# Fitting a minibinder to an eL8/eL30-family protein

The starting design is a 63-residue minibinder with four strands and a helix, lying against a ribosomal protein eL8/eL30/eS12/Gadd45 domain-containing protein from Bacillota. All structures and binding changes here come from computation, not lab measurement.

Target sequence: MKKAIGTLGLAMRAHKIATGETIFKKLRSNQVSLLIMADDMGENGKKKLTDKCAYYHVPYVFMNGEELNMAIGDKNRKSVAILDEGFAQKLHACLKG

Starting design: SEELFLLLVLNDKGEYYVLVINSNGYVIRVIKVDSEEEAFEVFMSYGERATGMVVIEVVDEDD

The predicted pose of the binder on its target:
């Protein structure tokens, strides 16, 4: 798909987020388009979330933890699920794995 | 060149950030912008490398 489709996506919409234990609930109900994890998240937590994302076919990305808190709000979050199944397929196609 | 996906975030402080995501699943750049128009200018500056941009607004931790 071309840049014109991505440009149309720019005009779309607000999406809610989920954090903490709610992420697992939203993953099970197929409501997560993208999971963002901090690089400094604990290895056991990373494994749990990445295993679940693989199981439910949800794309995930990693970013610097300080930048995550800055961009999402200073709440000391280690993981954030972006809700809205509409863009998960586009993002998944752009990601290697 | 590597395909990029952009995510425009409006946080609960009313601040805009553009997250640049590479195909390996890493956010490689975080850019503070002052408006959706500025975010669109950033998106266009990546040319054909940027395949899409999605806007999110951090409204609430619903849980």
């Amino acid at each position: 798909m071309k840049k014109a489709i991505g440009t149309l996506g720019l005009a779309m919409r607000a999406h809610k987020i989920a954090t903490g234990e709610t992420i697992f609930k939203k993953l099970r109900s197929n409501q997560v388009s993208l999971l963002i994890m901090a690089d400094d998240m604990g290895e056991n937590g990373k494994k749990k979330l990445t295993d679940k994302c693989a199981y439910y076919h949800v794309p995930y990305v990693f970013m610097n933890g300080e930048e995550l808190n800055m961009a999402i709000g200073d709440k000391n979050r280690k993981s954030v699920a972006i809700l809205d199944e509409g863009f998960a397929q586009k993002l998944h196609a752009c990601l290697k794995g | 060149s590597e395909e990029l996906f952009l995510l425009l975030v409006l946080n609960d402080k009313g601040e805009y950030y553009v997250l640049v995501i590479n195909s390996n699943g890493y956010v490689i750049r975080v850019i503070k912008v002052d408006s959706e128009e500025e975010a669109f200018e950033v998106f266009m500056s990546y040319g054909e490398r940027a395949t899409g941009m999605v806007v999110i607004e951090v409204v609430d931790e619903d849980d």

The binder's strands present a largely hydrophobic face: F5, L19, I21, V54 and I56 meet target L91, M63, V61, F87 and I82, respectively. Binder G25 and V27 form backbone hydrogen bonds with target F62. In the loops, binder D12, K13, E61 and D62 make salt bridges to target K75, D74, R77 and K16.

Each variant is made from, and compared with, the best design so far, called the incumbent.

## The strands and their flanking loops

Is this binder improved by K13F, S23Y, E48G and M53W?

Prediction: It appears not; binding worsens sharply. Phenylalanine at 13 has no charge to sustain the salt bridge to target D74. The bulky W53 rests against target I5, where methionine only grazed target G9 and L10, and the pose shifts. Either change could contribute, while binder positions 23 and 48 end up without steady partners.

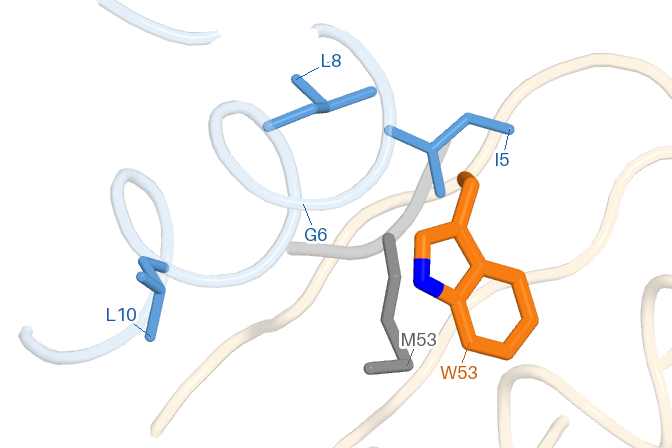
M53W beside target I5, G6, L8 and L10, with the old side chain gray, the new one orange and target residues blue. In every panel, a dashed line is a polar contact in that particular model; the description keeps to bonds found in a majority of the models.

Are F5I, Y26R, V30H and D63E worth making?

Prediction: Probably not; binding should fall steeply. The original residues touch target L91, F62, E67 and T22, respectively. The variant cannot be placed reliably, so its contacts are unknown and no one mutation can be blamed.

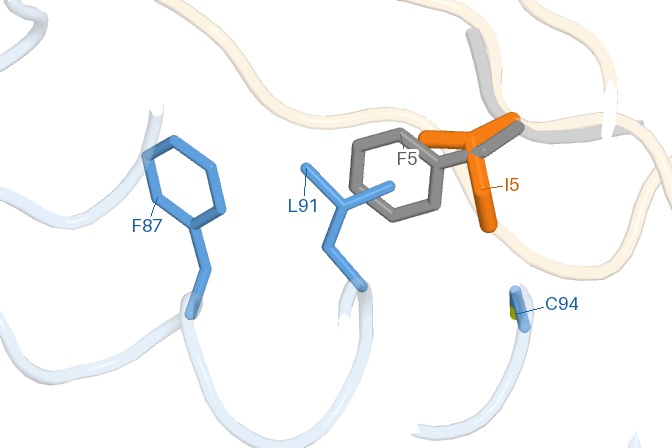
F5I laid onto the incumbent's pose, near target F87, L91 and C94.

Following I56M, how does the binder compare with the incumbent?

Prediction: It binds comparably. Methionine leans on target I82 as isoleucine does, suggesting that this site tolerates a more flexible hydrophobic side chain. Binder K13 gains contact with target G73, but the starting design stays.

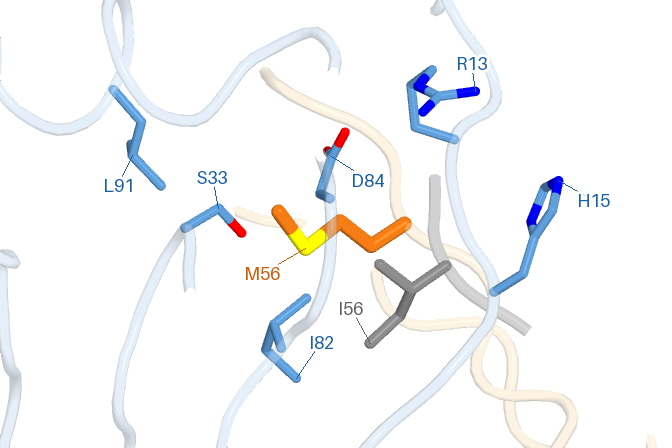
I56M with target residues including H15, I82 and L91.

Where does the E57K variant stand relative to the incumbent?

Prediction: Ahead, and it becomes the new incumbent. Both side chains only brush target A14, H15 and K16, so local contacts do not explain the gain. Elsewhere, binder D63 trades its contact with target T22 for a salt bridge to target R77. Binder K13 also meets target G73, though that happens with I56M too, without benefit.

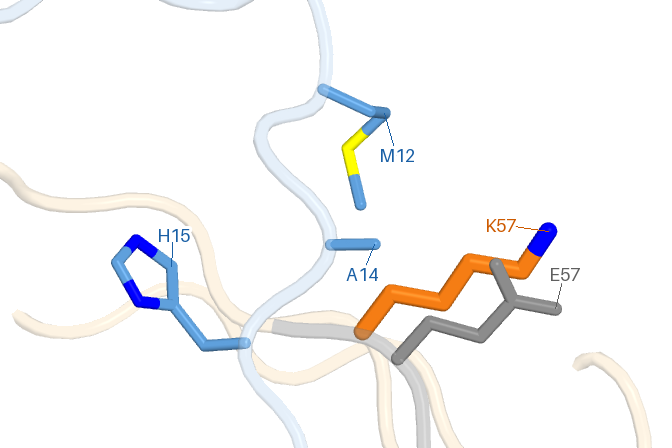
E57K beside target M12, A14 and H15.

## The helix and the hydrophobic face

Is the binder improved by Y17V, F43S, E48Y and M53S?

Prediction: It appears not; binding worsens. Binder Y17 spans target M70 and A71, whereas the smaller valine reaches only A71. In the binder's helix, F43S gives up contact with target K3. Binder N11 and G47 lose hydrogen bonds to target A71 and K3. New contacts, including binder S53 with target L8, apparently fail to compensate.

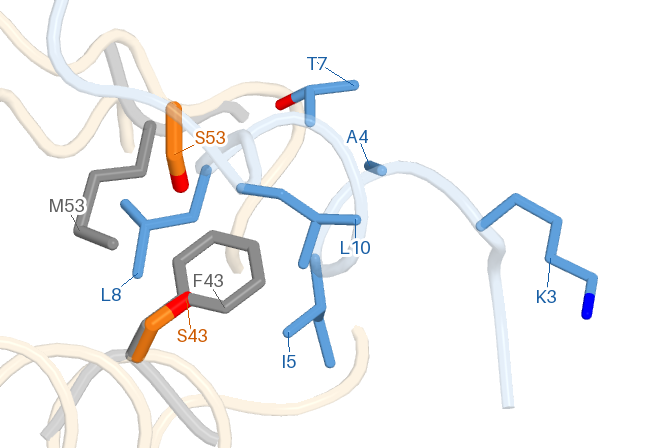
M53S and F43S near target K3, T7, L8 and L10.

Is it worth trying F5M, D12P, T51V and V55R?

Prediction: Probably not; a large drop in binding is expected, and no dependable pose emerges. Proline cannot keep binder D12's salt bridge to target K75. Arginine brings a long, charged side chain to where binder V55 meets the hydrophobic target L10. Both are plausible liabilities, though neither is tested alone.

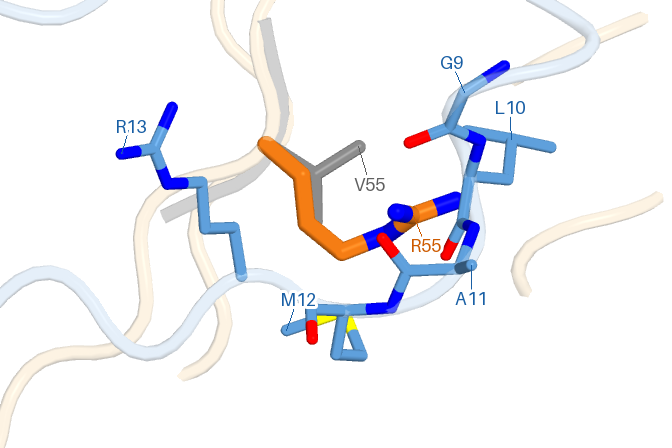
V55R laid onto the incumbent's pose, beside target G9 through R13.

After F5Q, D12F, I21E and E48L, how does binding compare?

Prediction: It is far weaker than the incumbent's, and the binder's placement is uncertain. Binder F5 sits against target L91 and C94, and binder I21 against target V61. Burying polar replacements there would probably be costly, and D12F also removes the charge that pairs with target K75.

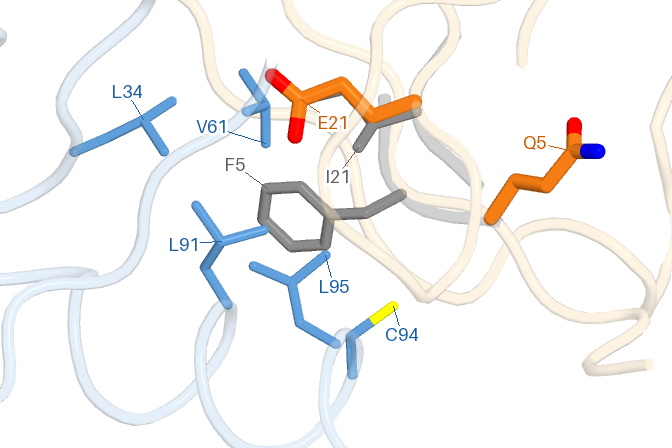
F5Q and I21E laid onto the incumbent's pose, near target V61, L91 and C94.

Where do K13Y, F43L, I56P and V59I leave the binder?

Prediction: Far behind the incumbent, with no trustworthy pose. Binder I56 lies in a strand against target H15 and I82. Proline lacks a backbone NH and may distort that strand, while tyrosine at 13 forfeits the salt bridge to target D74. The effects of the two milder swaps cannot be separated out.

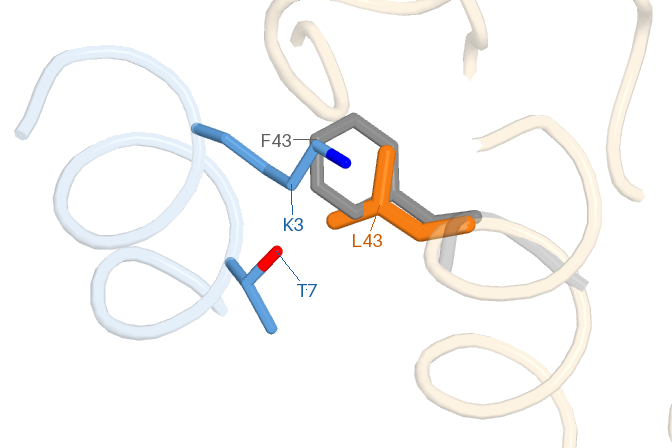
F43L laid onto the incumbent's pose, near target K3 and T7.

## The acidic tail and the polar contacts

Do L8N, V27N, V30W and E61R improve the binder?

Prediction: It appears not; binding deteriorates greatly, and the complex is left unresolved. Binder E61 pairs with target K16 in the incumbent, so arginine could turn attraction into repulsion. V27N also puts a polar group where valine meets target M63, and tryptophan at 30 may crowd target E67.

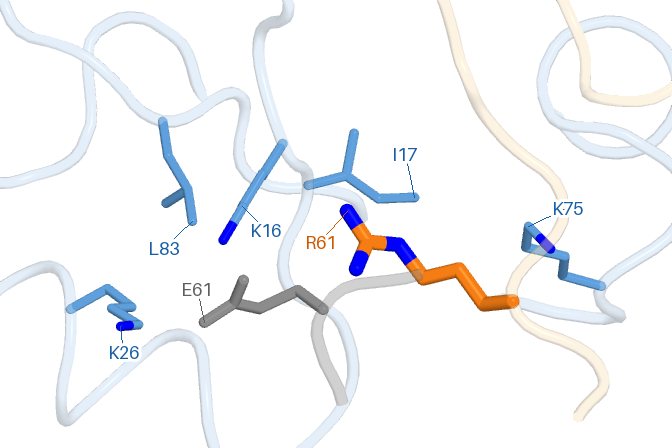
E61R laid onto the incumbent's pose, near target K16, I17 and L83.

What about Y17K, E48D, A50Q and D63N: worth it?

Prediction: Probably not; binding is expected to fall a long way. Lysine replaces the ring covering target M70 and A71, and neutral asparagine cannot keep binder D63's salt bridge to target R77. Without a reliable structure for the variant, these remain possible causes only.

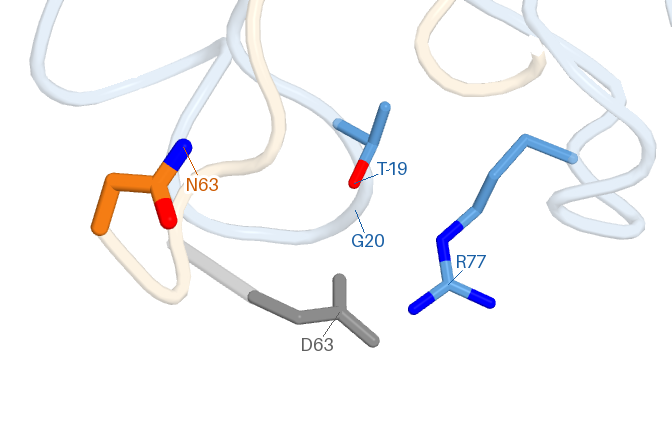
D63N laid onto the incumbent's pose, near target T19, G20 and R77.

Following N11R, D12G, F40D and D60Q, how does the binder compare?

Prediction: It binds much worse, with no convincing placement. Binder N11 hydrogen-bonds to the backbone of target M70 and A71 and nestles against target I72 and G73. Arginine is probably too long to reproduce that small amide's fit, and glycine at 12 abandons the neighboring salt bridge.

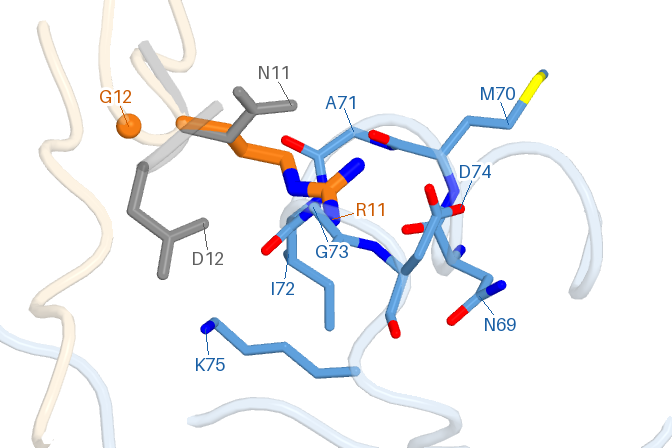
N11R and D12G laid onto the incumbent's pose, along target N69 through K75.

Where does a variant with E15Y, I21F, E36I and K57I stand?

Prediction: Well behind the incumbent. Binder I36 and I57 make closer contact with target M12 and A14, and F21 still meets target V61. However, target K3 loses its contact with binder F43 and its hydrogen bond to binder G47. Those losses may matter, but they do not clearly explain so large a fall.

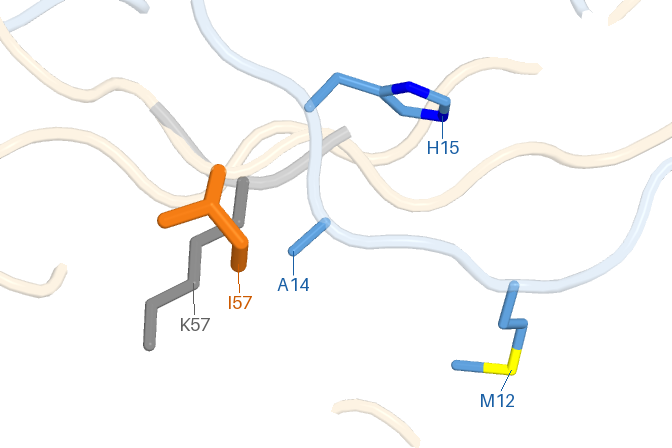
K57I beside target M12, A14 and H15.

Is the binder improved by V9I, E36S, E48S and E61Q?

Prediction: It appears not; binding is about unchanged, and the incumbent stays. Binder Q61 exchanges the salt bridge to target K16 for contact with target I17 and a hydrogen bond to target T19. Binder I9 settles against target A71, and binder K57 gains a backbone bond to target R13. Gains and losses may simply cancel.

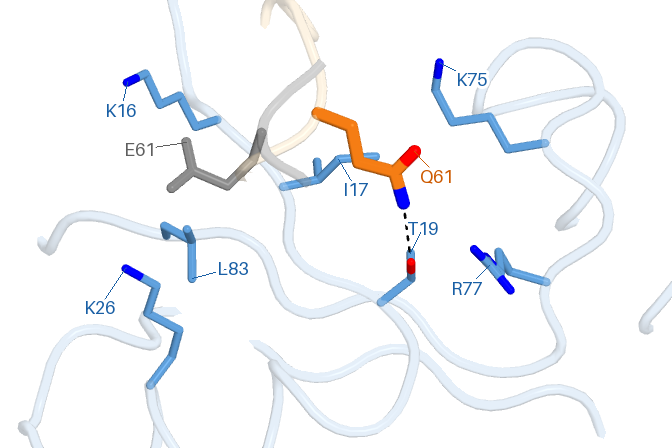
E61Q with target residues including K16, I17 and T19.

## The charged loops and the fourth strand

Are D12E, Y26R, F40Y and I56V worth making?

Prediction: Probably, yes. A gain in binding is expected, and all four join E57K in the incumbent. Binder E12 keeps the salt bridge to target K75, while R26 stays against target F62 and adds a bridge to target D39. The smaller V56 still meets target I82, and binder V55 gains a backbone hydrogen bond with target H15, perhaps because the strand can sit closer.

Binder Y40 loses touch with target T7, and binder D63 loses its bridge to target R77. No mutation earns sole credit, but Y26R's presence in an earlier losing variant shows why a group's result cannot be assigned to each member.

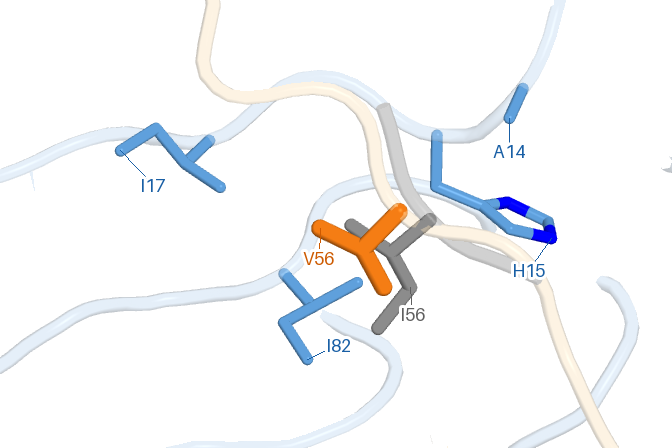
I56V near target A14, H15, I17 and I82.

With N11Q, E12R, F43L and A50I, how does binding compare?

Prediction: It is far worse than the incumbent's, and the pose cannot be trusted. Arginine at 12 would face the like-charged target K75. Glutamine keeps the amide at 11, but its extra carbon may spoil the hydrogen bonds to target M70 and A71.

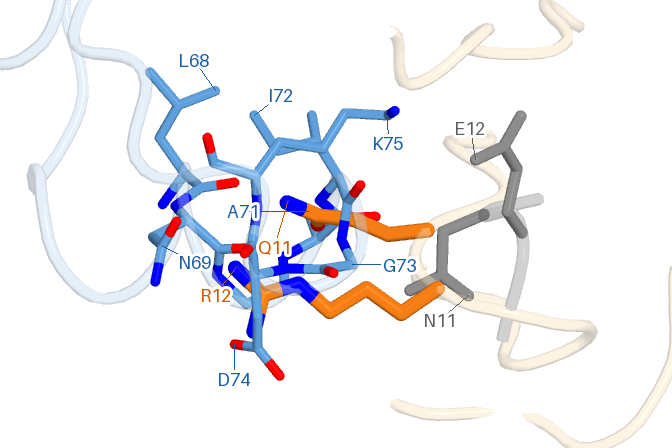
N11Q and E12R laid onto the incumbent's pose, along target L68 through K75.

Where does the V54L variant stand against the incumbent?

Prediction: Behind it. Leucine contacts target H15 and F87 just as valine does, but the backbone hydrogen bond between binder V55 and target H15 disappears. The larger side chain may nudge the strand out of bonding position.

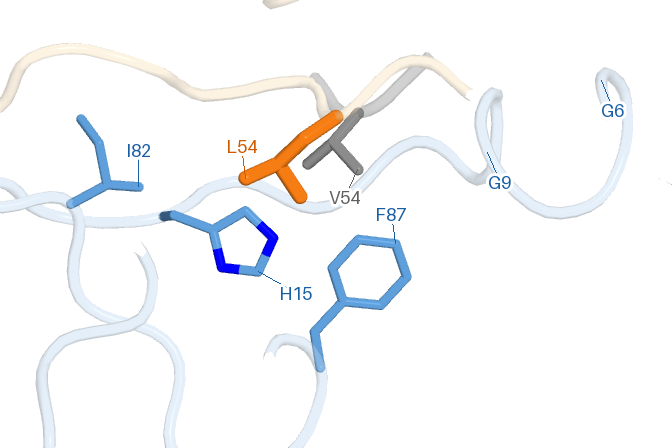
V54L with target residues including H15, I82 and F87.

## The whole interface

The best design carries D12E, Y26R, F40Y, I56V and E57K. It is predicted to bind far better than the start, with a confidently modelled interface.

Final design: SEELFLLLVLNEKGEYYVLVINSNGRVIRVIKVDSEEEAYEVFMSYGERATGMVVVKVVDEDD

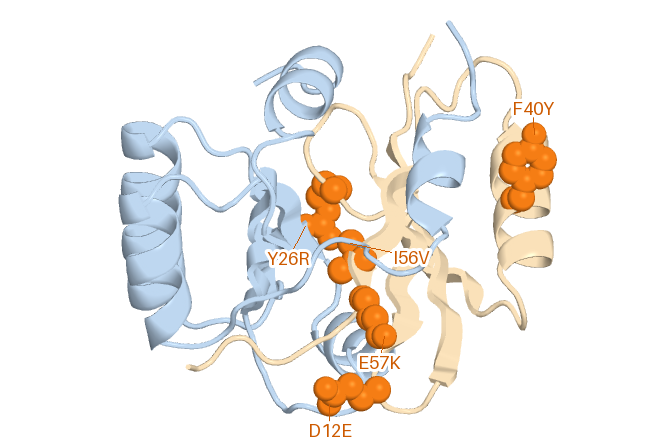
The final complex, with the target pale blue, the binder pale orange and side chains that differ from the start as orange spheres.

The predictions favor a hydrophobic binder face, with F5 against target F87 and L91, Y17 over target M70 and A71, and L19, I21 and V27 along target V61 and M63. Backbone hydrogen bonds secure it, from binder G25 and V27 to target F62 and from binder V55 and K57 to target H15. Single mutations give the clearest preferences: valine over leucine at 54, lysine over glutamate at 57, and little to choose between isoleucine and methionine at 56.

Combined mutations suggest keeping binder N11 against the target backbone, an acid at 12 for target K75, lysine at 13 for target D74, and arginine at 26 for target D39. With the same caution, the predictions favor avoiding polar side chains on the hydrophobic face, proline in the fourth strand, and charge reversals at salt bridges.